Side-chain chemistry of a minibinder against a universal stress protein

Aromatic and aliphatic side chains lying among charged ones pose a double problem for a binder, which must cover the greasy groups without stranding polar atoms away from water. The site examined here, on a universal stress protein from Alteromonadaceae, presented such a mixture across helices, loops and a short stretch of strand. All structures and binding changes described below came from computational prediction, and none was measured in the laboratory.

The target sequence was: MYKKVLIAIDTTPEAKQVLDVALNNEAVKGATFQLLHATELPGPAMSAYTGYDFNFDFERIHTAAREKIVELTKGSAIEDSAIHVKTGMAADLIVDMAKEMGADLIVVGSHGRHGIRLLLGSTANSVLHHAPCDVLAVRIKD

The starting design, a minibinder of 64 residues, was: SLSEEEELEQLAREIRQNAQAFKEQLENADSISEEMKEEIRRGINAFVDSYLPIIEDAIEELRQ

This is the structural model for those sequences.
């Protein structure tokens, strides 16, 4: 039985599949949950290759993303205080938070919205290699 | 001051316009391999597809 579960999701409708699997799994009955969404911005590496800086209102995008996550978790076992929206590299943020909270399970989707359906996505693959605990990769169905 | 709806509409336009401008600049970059261009293009598309629908839904909700 897991006691401290970290759930990492994106803002797509498919994120509900990840939540449903995580929250209804018998192995997590009675666990406490923390939820993380990483806002991955087009990074400095892309700017370095192209010389073009993305010029978005990232604060407003971050607020909208948080509001969507709150909507997706409404009525669930996940309290608003357990929802974390952070900017950065998703896999790094997930692993760091798992260490900080002492998580014994990380739940991720097998790939993101634009991931190849038959392959493990880059975030999930990196989390599996660096996680301090067990990882559950939820297969995203179309 | 701008309304919340007008601010969100401006953000949606900025997302579309900046993403398109960046992709055009990428296509003209001779120093970047086609494989790297595809990876960067995929990243731009993922960003737009992750956040533009959320902004558009928020606009629609304000109009109701």
């Amino acid at each position: 039985m897991y006691k401290k579960v970290l759930i990492a999701i994106d803002t797509t409708p498919e994120a509900k599949q990840v939540l449903d699997v995580a929250l209804n799994n018998e192995a997590v009955k009675g666990a406490t949950f923390q939820l993380l969404h990483a806002t991955e911005l087009p990074g400095p590496a892309m700017s370095a290759y192209t010389g073009y800086d993305f010029n978005f209102d990232f604060e407003r995008i971050h607020t909208a993303a948080r509001e969507k996550i709150v909507e997706l978790t409404k009525g669930s076992a996940i309290e608003d205080s357990a929802i974390h929206v952070k900017t950065g590299m998703a896999a790094d943020l997930i692993v760091d938070m798992a260490k900080e909270m002492g998580a014994d399970l990380i739940v991720v989707g097998s790939h993101g919205r634009h991931g190849i359906r038959l392959l493990l996505g880059s975030t999930a693959n990196s989390v599996l290699h660096h996680a301090p605990c067990d990882v559950l990769a939820v297969r995203i169905k179309d | 001051s701008l309304s919340e709806e007008e601010e969100l509409e401006q953000l949606a336009r900025e997302i579309r316009q900046n993403a398109q401008a960046f992709k055009e600049q990428l296509e003209n970059a001779d120093s970047i391999s086609e494989e790297m261009k595809e990876e960067i293009r995929r990243g731009i598309n993922a960003f737009v597809d992750s956040y533009l629908p959320i902004i558009e839904d928020a606009i629609e909700e304000l109009r109701q």

Two binder helices met the target. In the first, binder residues L11, I15 and F22 lay against target residues I61, F56 and Y52, respectively. In the second, binder F47 rested on target L41 and P42, and binder Y51 formed a hydrogen bond with target H37. Each step applied one or more swaps to the best design so far, termed the reference, and was judged against it.

The first step swapped N to H at position 18, and predicted binding far surpassed that of the starting design. The asparagine, in the first helix, had touched only target F56. The histidine kept that contact, added target N55 and Y52, and formed a hydrogen bond with Y52. An imidazole offers both a flat face and polar nitrogens, which plausibly suited this aromatic yet polar loop. The variant became the reference.

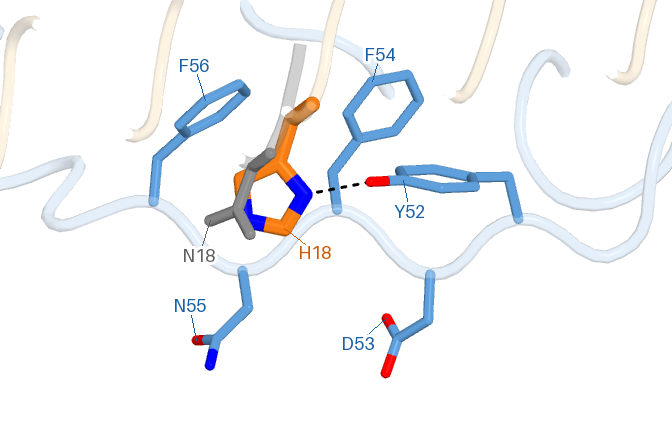
N to H at position 18 beside target Y52, N55 and F56, with the old side chain in gray, the new one in orange and target residues in blue. Throughout, dashed lines are the polar contacts of just the one model drawn; the description keeps to bonds found in a majority of the models.

The outcome of swapping H to S at position 18, F to M at 22 and Q to H at 25 was a predicted loss of binding. Serine gave up the hydrogen bond to target Y52 and retained only F56. Methionine traded target T50 for P42 and F56, while the new histidine touched Y52 but not T50. Undoing the previous gain at position 18 was a likely cause, although the three effects could not be separated.

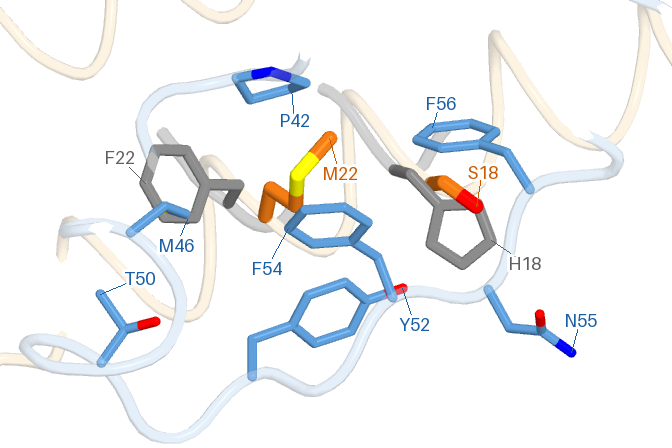
F to M at position 22 and H to S at 18, near target M46, Y52, F54 and F56.

Next came D to A at position 49, which left modelled binding essentially unchanged. The aspartate, in the second helix, had been hydrogen-bonded to target H114, whereas alanine found no lasting partner. That bond apparently contributed little, perhaps because water competed for it. The aspartate was retained.

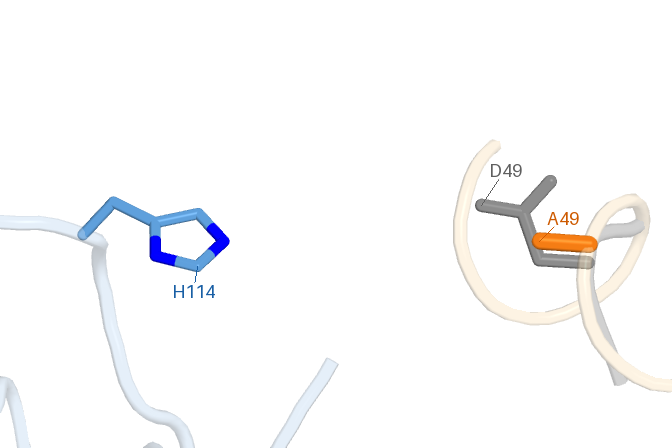
D to A at position 49, beside target H114.

With F to L at position 22, I to L at 54 and E to R at 60, predicted binding moved downward. Leucine at 22 no longer reached target T50, and binder L11 lost target I61. Leucine at 54 kept all the earlier partners, and position 60 had no persistent contact in either form. The smaller side chain at 22 may have covered the target's aromatic loop less well, but this was not tested alone.

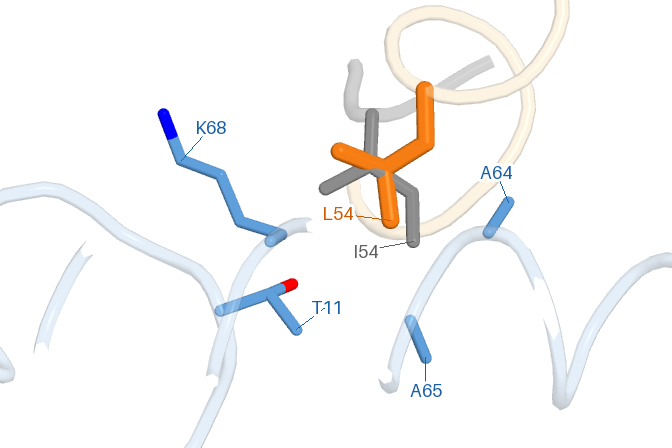
I to L at position 54, among target T11, A64, A65 and K68.

Swapping L to F at position 8, I to F at 15 and Y to F at 51 left the predicted hold on the target far looser. The variant could not be placed reliably, so its contacts were unknown. In the reference, binder L8 had lain on target R60, I15 on F56, and the Y51 hydroxyl had bonded to H37. Either crowding by the two added rings or removal of that hydroxyl could have been responsible.

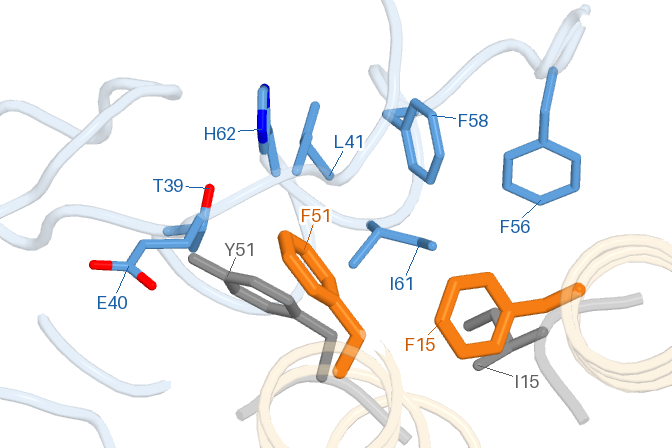
Y to F at position 51 and I to F at 15, near target T39, L41, F56 and I61.

After A to G at position 21, G to F at 43 and A to E at 58, the binder showed a gain in computed affinity. Glycine at 43, in the second helix, had scarcely reached target M46, but phenylalanine spread across E40, L41, P42, M46 and I116. Glutamate at 58 formed a salt bridge with target R60, though it also approached the like-charged E67. Position 21 largely withdrew from target Y52. The newly covered, mostly nonpolar surface offered an attractive explanation, but the gain belonged to the three swaps jointly, and all were carried into the new reference.

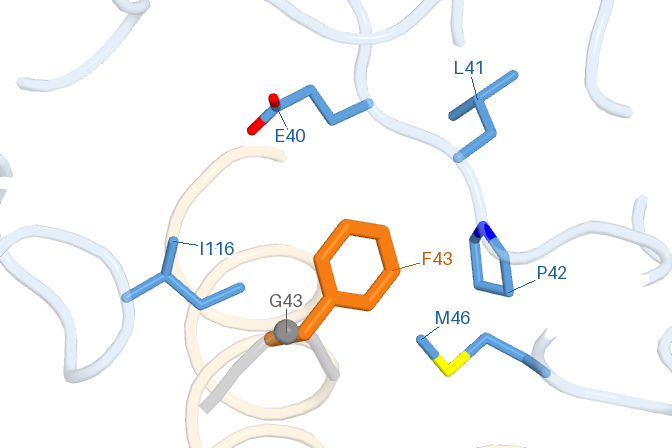
G to F at position 43, with target E40, L41, P42, M46 and I116.

When I to L at position 54 was tried alone, predicted binding resembled that of the reference. Both isomers lay against target T11, A64 and K68, so the position of the branch seemed unimportant. This suggested that the earlier loss involving this swap had arisen at position 22 or 60, albeit in a different background. Isoleucine stayed.

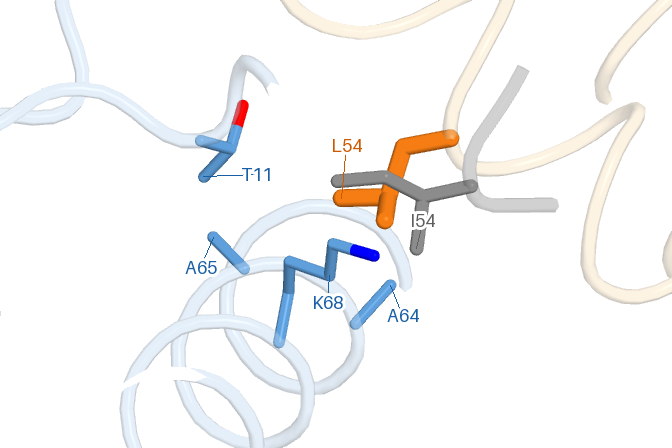
I to L at position 54, against target T11, A64, A65 and K68.

The result of Y to K at position 51 was a large predicted loss of binding, and no dependable model of the complex emerged. The tyrosine had rested on target T39, I61 and A65 while bonding to H37. Lysine would replace a rigid ring with a flexible, charged chain, probably a poor match for these largely nonpolar neighbors.

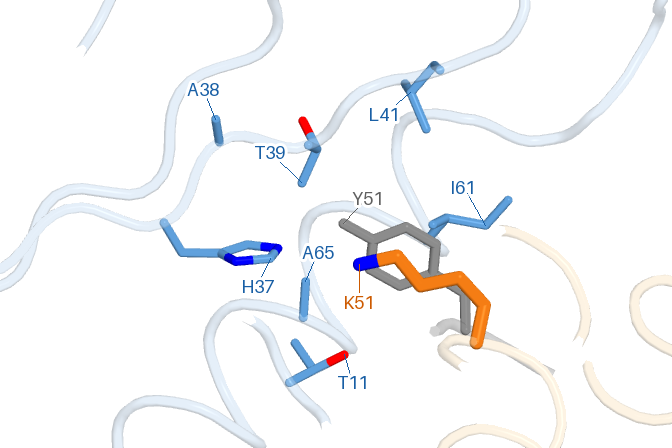
Y to K at position 51, laid onto the earlier design's pose, near target H37, T39, I61 and A65.

The following step combined I to M at position 15, A to Q at 46 and I to Q at 54, and it badly hurt modelled binding. The binder's placement was again uncertain. Its two isoleucines had covered target F56 and I61 from position 15, and T11, A64 and K68 from position 54, while the alanine had only grazed H114. Exchanging compact hydrophobic groups for more flexible or polar ones may have weakened both helices' contacts at once.

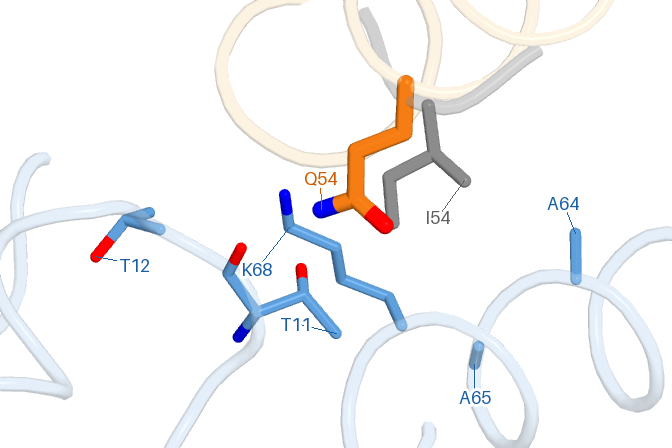
I to Q at position 54, laid onto the earlier design's pose, near target T11, A64 and K68.

For Q to D at position 25, F to Y at 47 and D to E at 49, the direction of predicted binding was steeply downward, with no trustworthy binding arrangement. Binder F47 had sat among target L41, P42, F56 and I61, where an added hydroxyl might find no partner. The other swaps altered the residues facing target Y52 and H114, however, so the cause remained open.

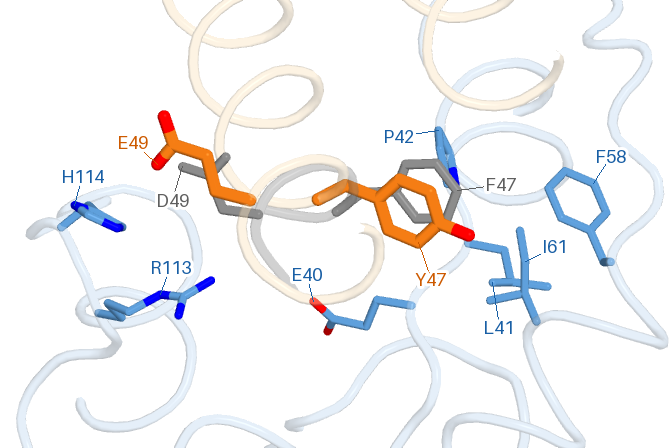
F to Y at position 47 and D to E at 49, near target L41, P42, I61 and H114.

Swapping I to F at position 15, E to L at 39 and A to T at 46 greatly loosened the computed hold. Phenylalanine still touched target F56 and I61, and neither of the other new residues made a stable contact. Nearby packing shifted, with binder L11 and F47 leaving target I61 for F56 and F58, respectively, and binder I55 reaching I61. The larger ring may have displaced its neighbors. All three variants that replaced binder I15 fared much worse in prediction, though each carried other swaps.

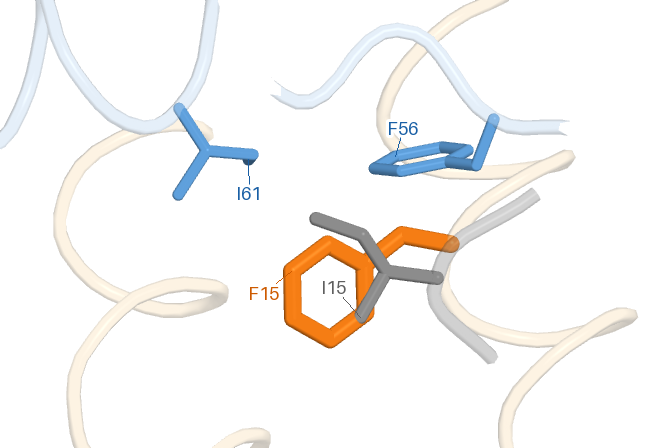
I to F at position 15, against target F56 and I61.

After Q to L at position 25, predicted affinity was on a par with the reference. Leucine lay on target Y52 as glutamine had, while binder L26 lost target T50. Extra hydrophobicity alone seemed to offer nothing here, and the swap was not kept.

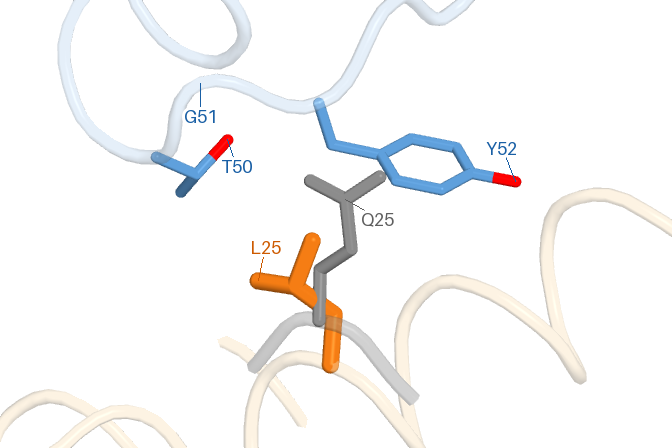
Q to L at position 25, beside target T50, G51 and Y52.

Modelled binding by the variant with R to F at position 42 also resembled that of the reference. Arginine had brushed target I116 and L119, whereas phenylalanine settled against I116 and L118. The added nonpolar contact brought no evident benefit, possibly because it lay at the margin of the site, and arginine remained.

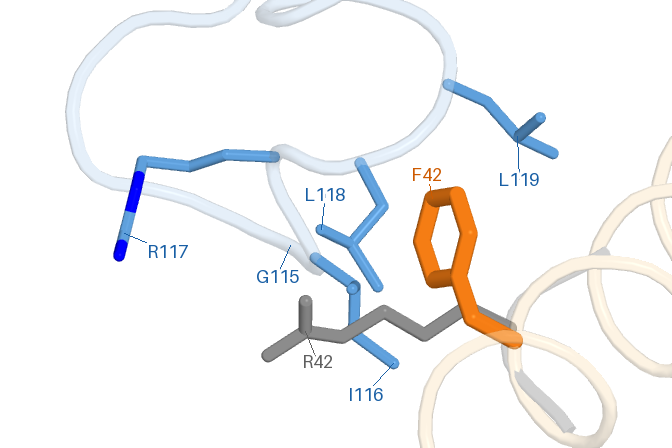
R to F at position 42, near target I116, L118 and L119.

The outcome of F to L at position 43, D to P at 49 and E to R at 58 was a large loss in predicted binding. Of the phenylalanine's partners, leucine kept only target M46. The hydrogen bond to target H114 and the salt bridge to R60 both vanished, and new contacts from binder Y51 to target E40 and L41 did not compensate. Since alanine had been tolerated at 49, any harm from proline more probably reflected strain on the helix than the missing bond.

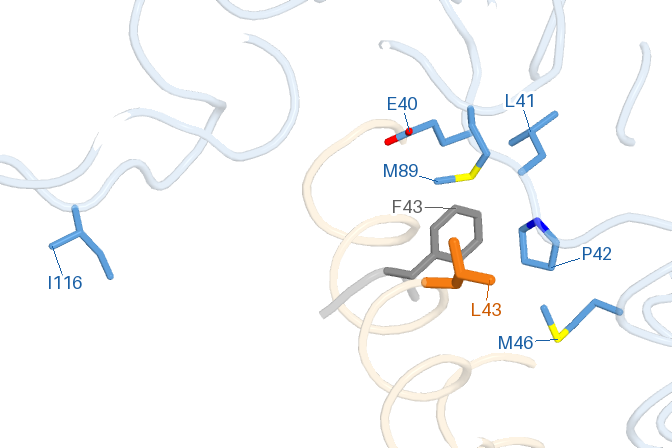
F to L at position 43, with target L41, P42, M46 and I116.

Attention then passed to E to D at position 39, which made no real difference to computed binding. Neither acid engaged the target consistently, so shortening the chain had little to disturb. Binder D49 picked up target R113, but the reference stood.

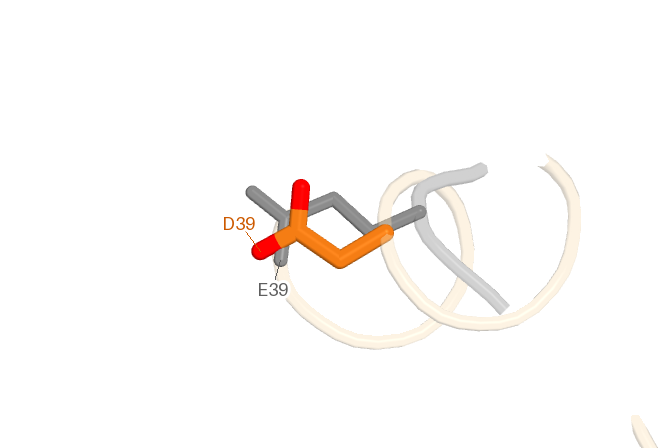
E to D at position 39, with no target residue close enough to be drawn.

With E to W at position 14, predicted binding declined. The glutamate, in the first helix, had lain against target F56, whereas tryptophan made only glancing contact with N55 and F56. The bulky indole apparently found no place to settle, despite its aromatic neighbor.

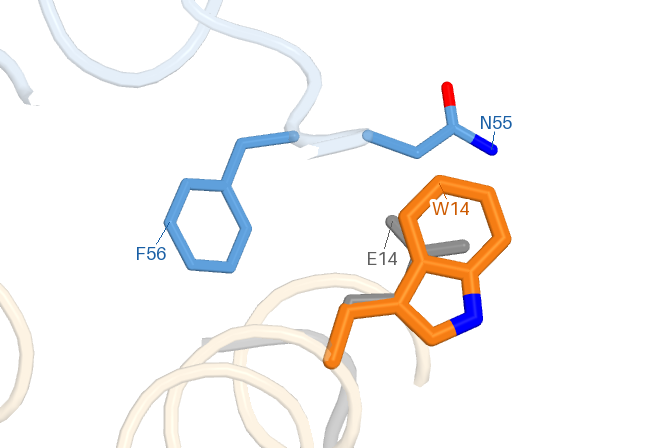
E to W at position 14, near target N55 and F56.

Swapping Q to M at position 17 left the modelled hold about as it was. Both side chains merely skimmed target Y52, so their difference in polarity presumably mattered little. Glutamine was kept.

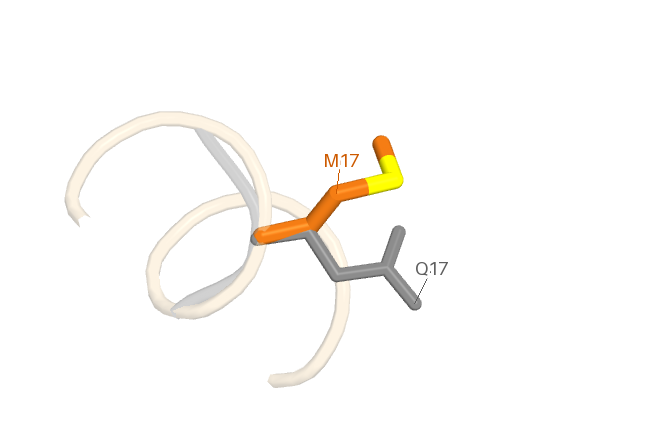
Q to M at position 17, with no target residue near enough to be shown.

After I to V at position 32, the binder showed parity with the reference in predicted affinity. In the loop between the helices, isoleucine had rested on target Y49, which the shorter valine hardly reached. This contact seemed dispensable, and the reference was unchanged.

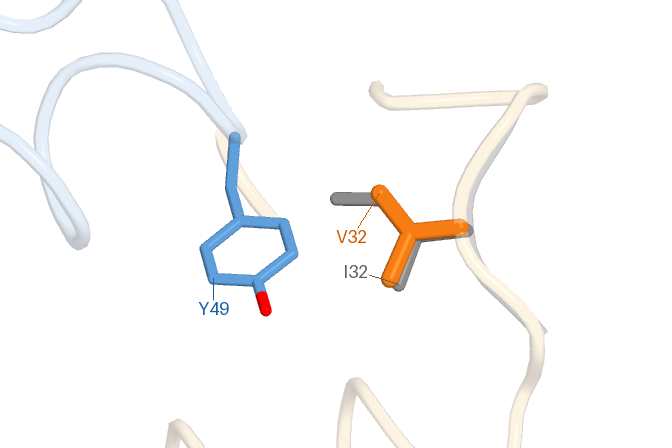
I to V at position 32, beside target Y49.

Predicted binding by the variant with Q to H at position 25 surpassed that of the reference. Histidine preserved the contact with target Y52 and added a hydrogen bond to the backbone of T50. Elsewhere, binder N45 and D49 gained target H114 and R113, while binder F22 and L26 lost M46 and T50, respectively. As leucine had been neutral here, the hydrogen bond was the likeliest source of the gain. The same swap had appeared in the second step without that bond, where its companions may have masked any benefit. This time it was adopted.

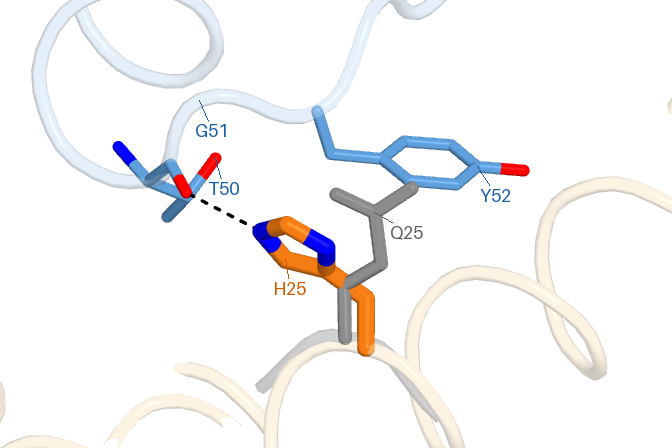
Q to H at position 25, with target T50, G51 and Y52.

That variant was the best design overall, with a confidently modelled interface and far better predicted binding than the start. It carried H18, G21, H25, F43 and E58, and its sequence was: SLSEEEELEQLAREIRQHAQGFKEHLENADSISEEMKEEIRRFINAFVDSYLPIIEDEIEELRQ

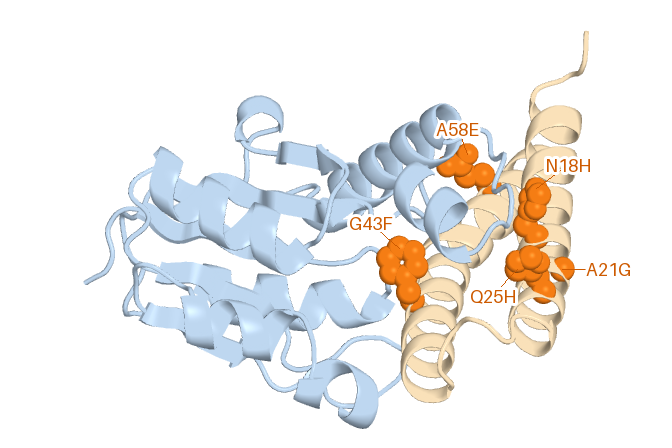
The final complex, with the target in pale blue, the binder in pale orange and side chains that differ from the start as orange spheres.

Taken together, the predictions favored histidines at binder positions 18 and 25, where each could lie against target Y52 and form a hydrogen bond to its loop. They favored tyrosine at 51, covering target T39, I61 and A65 and bonding to H37. Combined swaps gave less direct support for phenylalanine at 22 against the target's aromatic loop and at 43 and 47 over L41 and P42, for isoleucine at 15 against F56, and for glutamate at 58 near R60. Binder position 54 accepted either isoleucine or leucine, while 17, 32, 39, 42 and 49 tolerated the single swaps tried. The predictions argued against lysine at 51 and tryptophan at 14 and, more tentatively, against extra bulk at 15, smaller side chains at 22 or 43, added polar groups at 47 or 54, and proline within the second helix.